How does a small protein grip a surface that is oily in some places and charged in others? The target is the molecular chaperone DnaJ from Gammaproteobacteria, possibly only one domain of it. The site mixes leucines and aromatic rings with acids and bases, so a binder must cover the greasy parts without leaving polar groups stranded away from water.

Target sequence: MWNNPLKAPVLSILRDSPGGLTEYELIRRLEADQASFPDAGEDAGLALFRKHFMVMNALYQLQDSLIGDGFYLAISPLSIRLEAAGDRGGRLPAHGPDARLREYYLDGSRLMQTSAADVERLLAGFWEHYLAIGKRAEAFRALGLEGDEDWAAVQQAYRRLAARHHPDRGGEPAEFIAIREAYEILSRTRPPDGA

Starting binder, a helical miniprotein of 79 residues: MASLEEAFRKFPDFLERVSSGDDGSPLSDEEILELMKKYEEEVREILEDTDVDDFDALFLLEVPFLILMMALEERRRRR

Backbone model:
């Protein structure tokens, strides 16, 4: 485990902020105290990612070490708060999203191995995901469906519309192509288990 | 049972709320942070018993906040 130089200043700020603070406020206070962050050159996205990663890594390392001292560090981007370990027992998350985030941020190699292009892909992947959601809604409409149908109903609608609009039966080629494209979108983005 | 699809729909709902400020006026930084806090609480509640991978956790709980921090940094630099 890599020794993060932000652990001591982060803990000091948390002790001075008993109501907690956001990650953004924590970064601003570390900058005001002239804490050293990794150089990112001129790329603003990479610079912010590295500050973010350094702070989150320090927080998760502190969370681990403070449990033995009887404190629980609650970590969320909007509420970072140091609490006495009370009725909750001060246990680290064993599953769920917090356990996954903890694994991600404790891997110090991600800090130095993440390029500006990787950060751009992370952000672009987020927007591509939401664009795909819009494409699914359009695909359901193209098949005359509402969006809550199971896969069998999607397949049935596709077969009916493809047969009706097939060029061999006088259908418009543009409509047939649109029906096939809608089916391909829904097939590629099909959730597991077709529920 | 909470669904991963339900969790992913919370961010577009947040974006709509942020863009619908009173009488067309921009929301203050504090109002935006309060709406983002509600978004985070709703997503964490949906995912409480859901096993997710680190990409889904990042996309739902960290990337929206990174986007917010980029916007807040831009506002600060314009002053």
């Amino acid at each position: 485990m890599w020794n993060n130089p932000l652990k001591a200043p982060v803990l000091s700020i948390l002790r001075d902020s008993p109501g907690g603070l956001t990650e953004y406020e924590l970064i601003r206070r570390l900058e005001a105290d002239q804490a050293s962050f990794p150089d990112a050159g001129e790329d603003a996205g990479l610079a912010l990612f590295r500050k973010h990663f350094m702070v989150m890594n320090a927080l998760y390392q502190l969370q681990d070490s403070l449990i033995g001292d009887g404190f629980y560090l609650a970590i969320s981007p909007l509420s970072i708060r140091l609490e006495a370990a009370g009725d909750r027992g001060g246990r680290l998350p064993a599953h769920g999203p917090d356990a996954r985030l903890r694994e991600y941020y404790l891997d110090g190699s991600r800090l130095m191995q993440t390029s500006a292009a990787d950060v751009e892909r992370l952000l672009a992947g987020f927007w591509e995901h939401y664009l795909a959601i819009g494409k699914r809604a359009e695909a359901f409409r193209a098949l005359g469906l509402e969006g809550d149908e199971d896969w069998a109903a999607v397949q049935q609608a596709y077969r009916r519309l493809a047969a009706r609009h097939h060029p061999d039966r006088g259908g418009e080629p543009a409509e047939f192509i649109a029906i096939r494209e809608a089916y391909e979108i829904l097939s590629r983005t099909r959730p597991p288990d077709g529920a | 049972m909470a669904s991963l699809e339900e969790a992913f729909r919370k961010f577009p709902d947040f974006l709509e709320r942020v863009s619908s400020g009173d009488d067309g006026s921009p929301l203050s930084d504090e109002e935006i942070l309060e709406l983002m806090k509600k978004y985070e609480e709703e997503v964490r509640e949906i995912l409480e018993d859901t096993d997710v991978d680190d990409f889904d956790a990042l996309f739902l709980l960290e990337v929206p906040f990174l986007i917010l921090m980029m916007a807040l940094e831009e506002r600060r630099r314009r002053r």

However plausible they seem, all structures and binding effects here are computed, not measured. Each mutant is built from the running best and compared with it.

## Mutant 1: F59P and E62K

Q: In the binder's third helix, Phe59 rests against the target's Leu122, Gly125 and Phe126, while Glu62 touches Leu101 and Tyr105 near the like-charged Glu23. How does the F59P, E62K mutant stack up against the running best on predicted binding?

A: Far behind it. No reliable bound arrangement emerges. Proline probably disturbs the helix as well as removing an aromatic contact, though the charge reversal may share the blame.

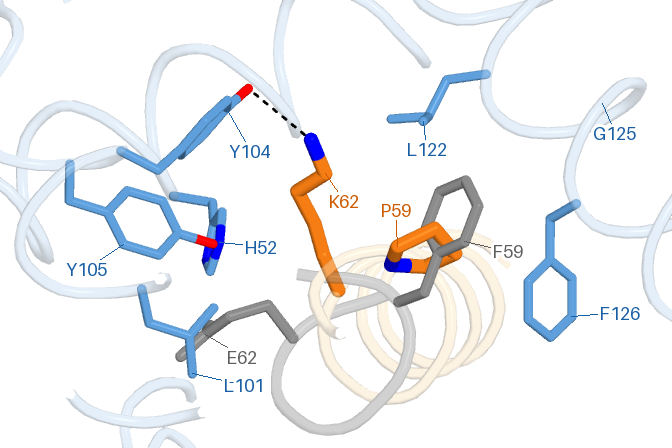
F59P and E62K near the target's Tyr105, Leu122 and Phe126, with old side chains gray, new ones orange and target residues blue. The close-ups each come from a single predicted structure, whose polar contacts are dashed; the text follows the consensus of the predictions, so the two can differ.

## Mutant 2: L66K and M69E

Q: Along the same helix, Leu66 meets the target's His52, and Met69 meets Glu23, Tyr24 and Leu48. Are L66K and M69E predicted to weaken or strengthen the association?

A: Weaken it. The binder's position becomes uncertain. Both replacements put charge on a greasy face, where shedding water is likely to be costly.

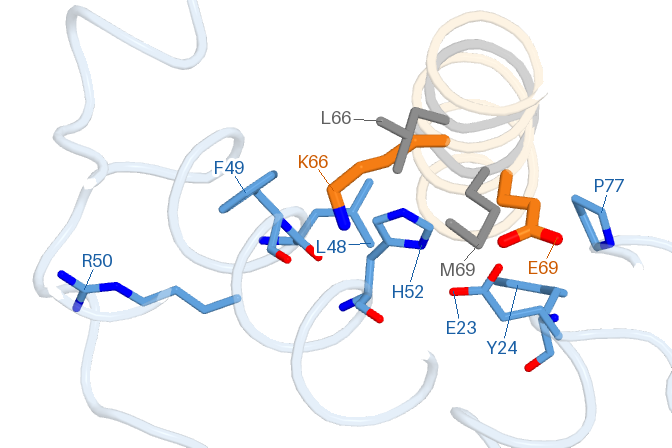
L66K and M69E, overlaid on the earlier pose, near the target's Glu23, Tyr24, Leu48 and His52.

## Mutant 3: R44Y and P64S

Q: Arg44, in the binder's second helix, forms a salt bridge with the target's Asp98, and Pro64, in the third, touches Phe126. Forgive a basic question, but what do R44Y and P64S do to predicted affinity?

A: They reduce it sharply, leaving no dependable model of the complex. Tyrosine cannot make the salt bridge and serine offers less nonpolar surface, so either could be responsible.

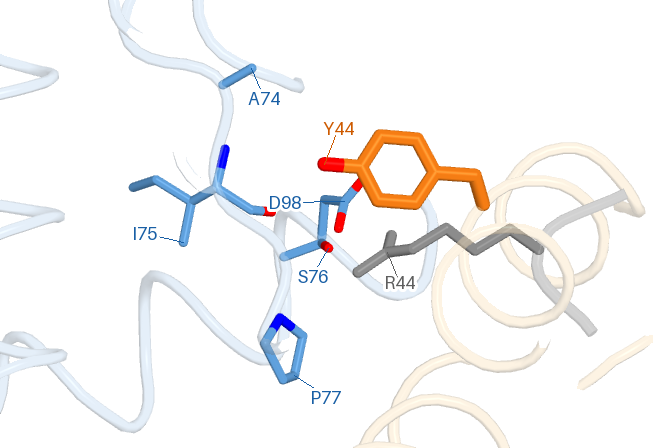
R44Y, overlaid on the earlier pose, near the target's Ile75, Ser76 and Asp98.

## Mutant 4: V63S and L66A

Q: The binder's Val63 lies against the target's Leu122 and Phe126, and Leu66 against His52. Where do V63S and L66A leave predicted binding relative to the running best?

A: Far behind, with no trustworthy placement. Both side chains shrink, which probably hollows out the middle of the hydrophobic face.

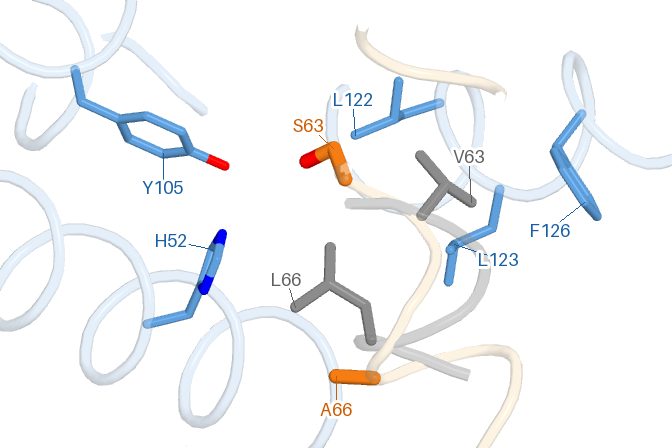
V63S and L66A, overlaid on the earlier pose, near the target's His52, Leu122 and Phe126.

## Mutant 5: R44Q and D53R

Q: The binder's Arg44 pairs with the target's Asp98, while Asp53, in the loop before the third helix, only grazes Arg100. Do R44Q and D53R loosen or tighten the modelled association?

A: Loosen it, and the docking is unresolved. Losing the positive charge at 44 is again a suspect, but a new arginine near the target's Arg100 could also hurt.

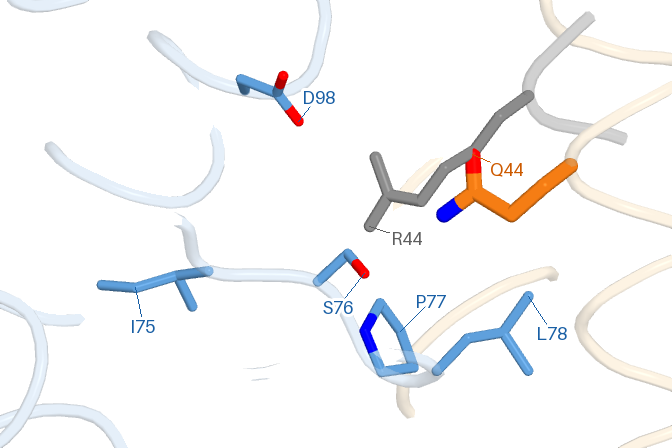
R44Q near the target's Ile75, Ser76 and Asp98.

## Mutant 6: M36N and F65L

Q: Met36, in the binder's second helix, touches the target's Leu78, and Phe65, in the third, touches Glu23, Pro77 and Leu78. What do M36N and F65L do to expected affinity?

A: Reduce it. No convincing complex appears. Smaller side chains, one of them polar, presumably cover the target's Pro77 and Leu78 less well.

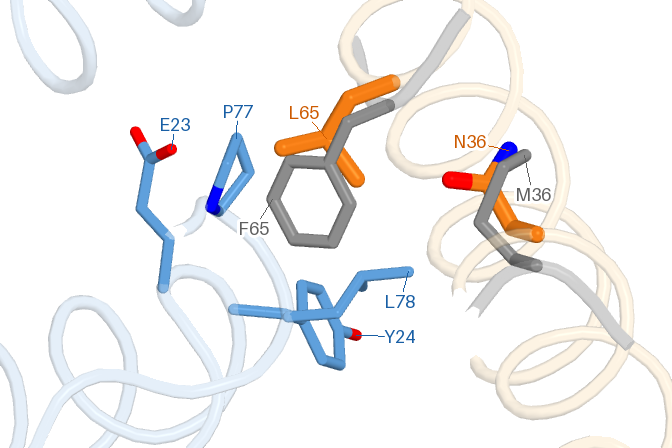
M36N and F65L near the target's Glu23, Pro77 and Leu78.

## Mutant 7: V52R and L72K

Q: The binder's loop residue Val52 touches the target's Pro97 and hydrogen-bonds through its backbone to Arg100; Leu72, late in the third helix, leans on Tyr24. How does V52R with L72K compare with the running best in predicted binding?

A: It falls behind. The binder shifts, Arg52 hardly reaches Arg100, and Lys72 finds no lasting partner. Trading two nonpolar contacts for unpaired charges is the likely cost.

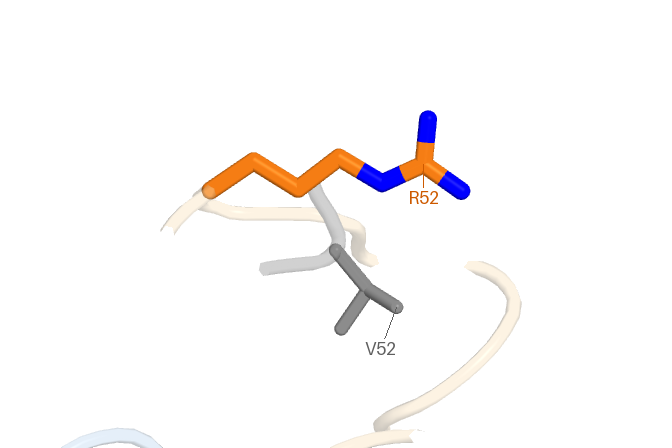
V52R, with the old binder overlaid on the new pose and no target residue close enough to draw.

## Mutant 8: P12F and D54P

Q: Pro12, in the binder's first helix, touches the target's Tyr130, and Asp54, at the start of the third, forms a salt bridge with Arg110. Are P12F and D54P expected to weaken or strengthen the association?

A: Strengthen it, and this mutant becomes the running best. The binder settles differently: Phe12 meets the target's His129 and Pro54 meets Tyr104, while the binder's Leu15 gains contacts and Phe11 loses some. Phenylalanine offers more surface, and proline often suits a helix's first turn, but their contributions cannot be separated.

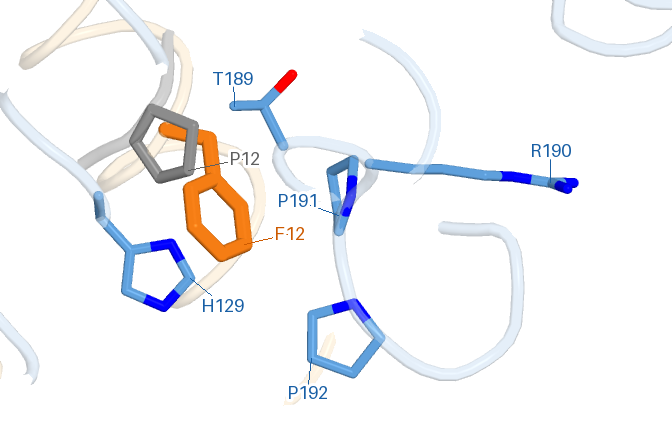
P12F, with the old binder overlaid on the new pose, near the target's His129, Arg190 and Pro192.

## Mutant 9: V52D

Q: The binder's Val52 now rests against the target's Pro97 and Arg100. Simply put, what does V52D do to predicted affinity?

A: Reduces it. Asp52 makes a backbone hydrogen bond to Arg100 but no salt bridge. The binder shifts, and its Leu15 leaves the target's His129 and Ile133. Perhaps this position accommodates charge of either sign poorly.

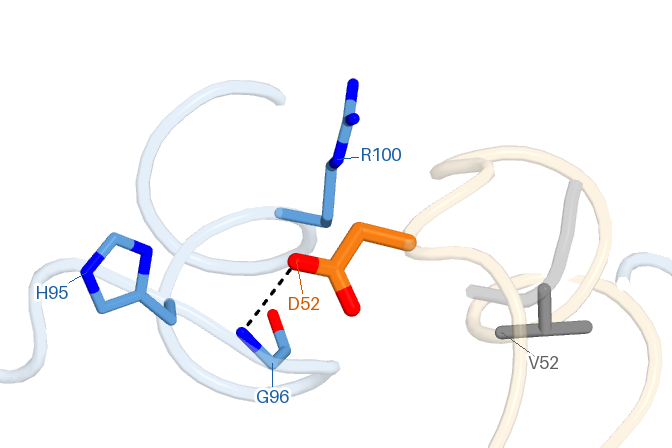
V52D, with the old binder overlaid on the new pose, near the target's His95, Gly96 and Arg100.

## Mutant 10: M36F and F65Y

Q: The binder's Met36 touches the target's Leu78, and Phe65 touches Pro77 and Leu78. How does M36F with F65Y stack up against the running best on computed binding?

A: Ahead of it, and both replacements are carried forward. Phe36 covers Pro77 as well as Leu78. Tyr65 keeps the ring contacts, reaches Glu23 and hydrogen-bonds to the backbone of Tyr24. Set beside M36N with F65L, this suggests that the patch favors large rings, though neither replacement is tested alone.

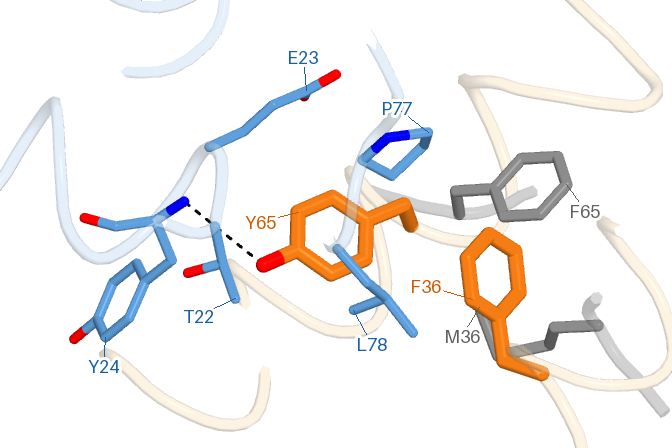
M36F and F65Y near the target's Glu23, Tyr24, Pro77 and Leu78.

## Mutant 11: L58N

Q: Leu58, early in the binder's third helix, sits against the target's Tyr104 and Tyr105. Does L58N weaken or strengthen the predicted association?

A: Strengthens it, giving a new running best. Asn58 stays against both tyrosines and now hydrogen-bonds to them, and the binder's Glu62 gains a hydrogen bond to the target's His52. Tyrosine has a polar hydroxyl as well as a ring, which an amide of about leucine's size can apparently exploit.

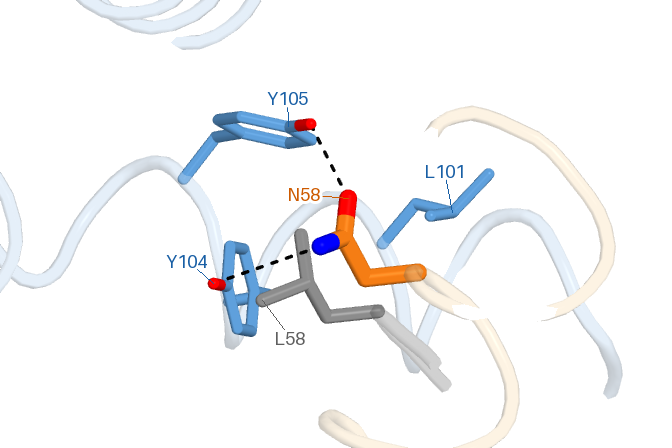
L58N near the target's Leu101, Tyr104 and Tyr105.

## Mutant 12: F8M and V52P

Q: Phe8, in the binder's first helix, touches the target's Tyr130, and Val52 now only brushes Arg100. What do F8M and V52P do to modelled affinity?

A: They leave it about the same, and neither is kept. Met8 has no consistent partner, while Pro52 lies against Arg100 and the binder's Thr50 and Asp51 hydrogen-bond to the backbone of the target's Gly96. Gains and losses may cancel, or both positions may matter little.

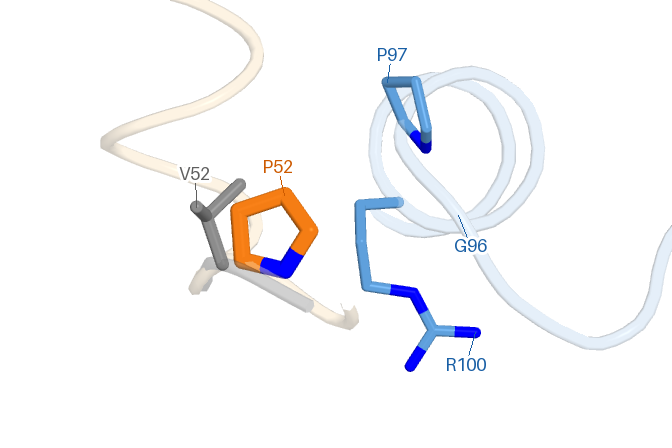
V52P, with the old binder overlaid on the new pose, near the target's Gly96, Pro97 and Arg100.

## Mutant 13: V52T

Q: With the binder's Val52 just skimming the target's Arg100, where does V52T stand against the running best on predicted binding?

A: Roughly level, so valine stays. Thr52 makes equally little contact, and being uncharged and similar in shape, it probably changes little in the loop.

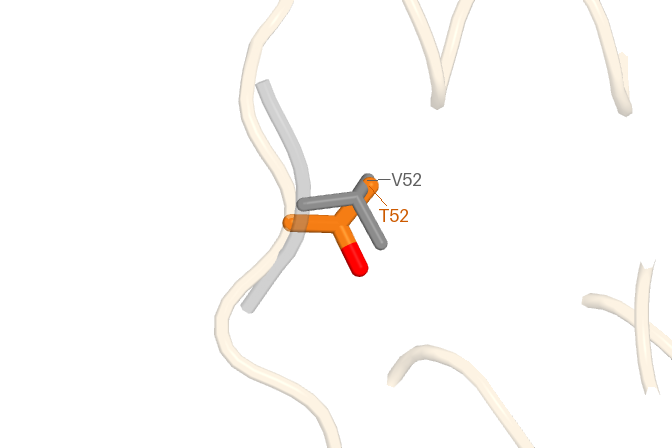
V52T, with the old binder overlaid on the new pose and no target residue near enough to show.

## Mutant 14: N58T and R77E

Q: The binder's Asn58 hydrogen-bonds to the target's Tyr104 and Tyr105, and Arg77, near the binder's end, scarcely meets Ala44. Do N58T and R77E weaken or strengthen the computed association?

A: Weaken it. Thr58 touches only Tyr104, without the hydrogen bonds, and Glu77 makes no regular contact. The binder's Glu62 also loses its bond to the target's His52. Threonine is polar but probably too short to stand in for asparagine, although R77E may contribute.

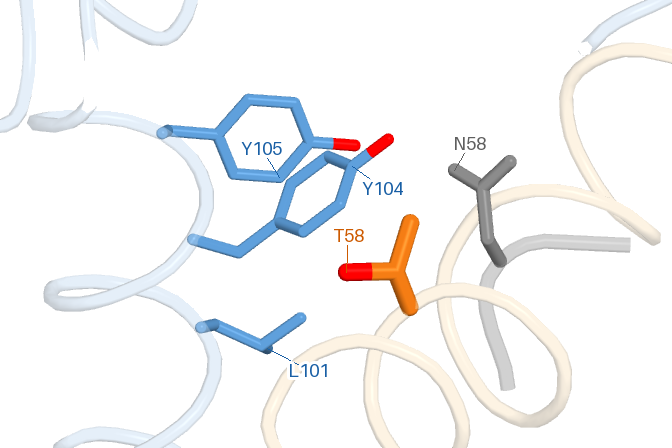
N58T near the target's Leu101, Tyr104 and Tyr105.

## Mutant 15: F59P and M70F

Q: In the binder's third helix, Phe59 now lies against the target's Phe126 and Tyr130, and Met70 against Gly45, Leu48 and Leu123. What do F59P and M70F do to predicted affinity?

A: Reduce it greatly, with no credible bound structure. Both mutants carrying Pro59 fare this way, which points to the proline, though a rigid ring at 70 may also crowd the space that methionine fills.

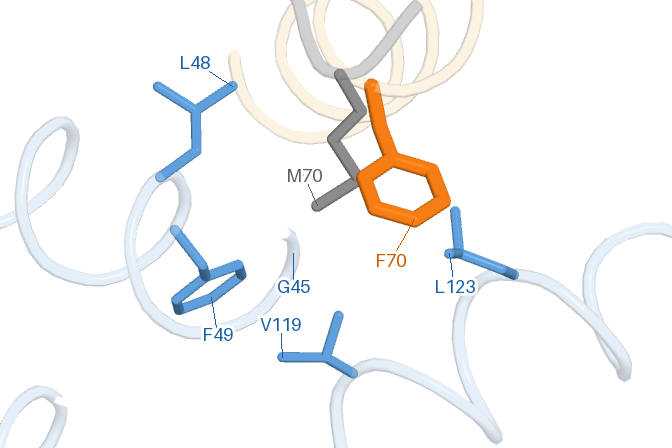
M70F, overlaid on the earlier pose, near the target's Gly45, Leu48 and Leu123.

## What this target wants

The overall best is mutant 11, carrying P12F, M36F, D54P, L58N and F65Y. It is predicted to bind far better than the starting design, and its interface is modelled with confidence.

Final sequence: MASLEEAFRKFFDFLERVSSGDDGSPLSDEEILELFKKYEEEVREILEDTDVDPFDANFLLEVPYLILMMALEERRRRR

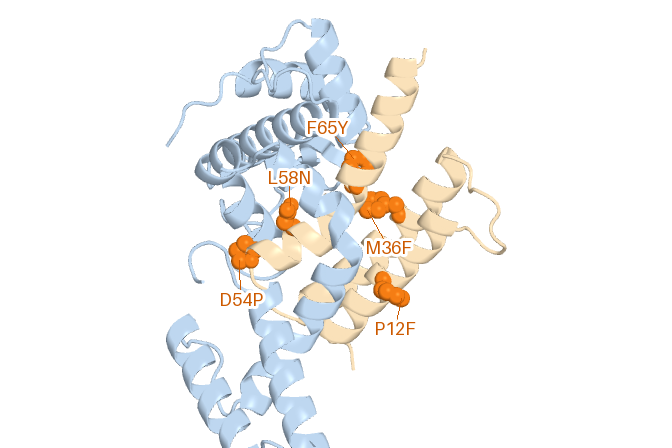
The whole final complex, with the target pale blue, the binder pale orange and side chains that differ from the start as orange spheres.

The predictions favor an intact third helix with a nonpolar face: the binder's Phe59, Val63, Leu66, Ile67, Met69 and Met70 cover the target surface around Leu48, His52, Leu122, Leu123 and Phe126. Aromatic rings flank this core. The binder's Phe12 ends up against the target's Trp127, Tyr130 and Leu131, and Phe36 and Tyr65 cover Pro77 and Leu78.

Polar groups are favored where they have partners: Asn58 with the target's Tyr104 and Tyr105, the Tyr65 hydroxyl with the backbone of Tyr24, and Arg44 with Asp98. The L58N gain is the best isolated evidence, since the other gains come from pairs. Position 52 tolerates valine, threonine or proline.

The predictions argue against charged or smaller side chains on the nonpolar face, charge at 52 and loss of Arg44, though most of these are tested only in pairs. Proline appears to suit the start of the third helix at 54, but is best avoided within it at 59.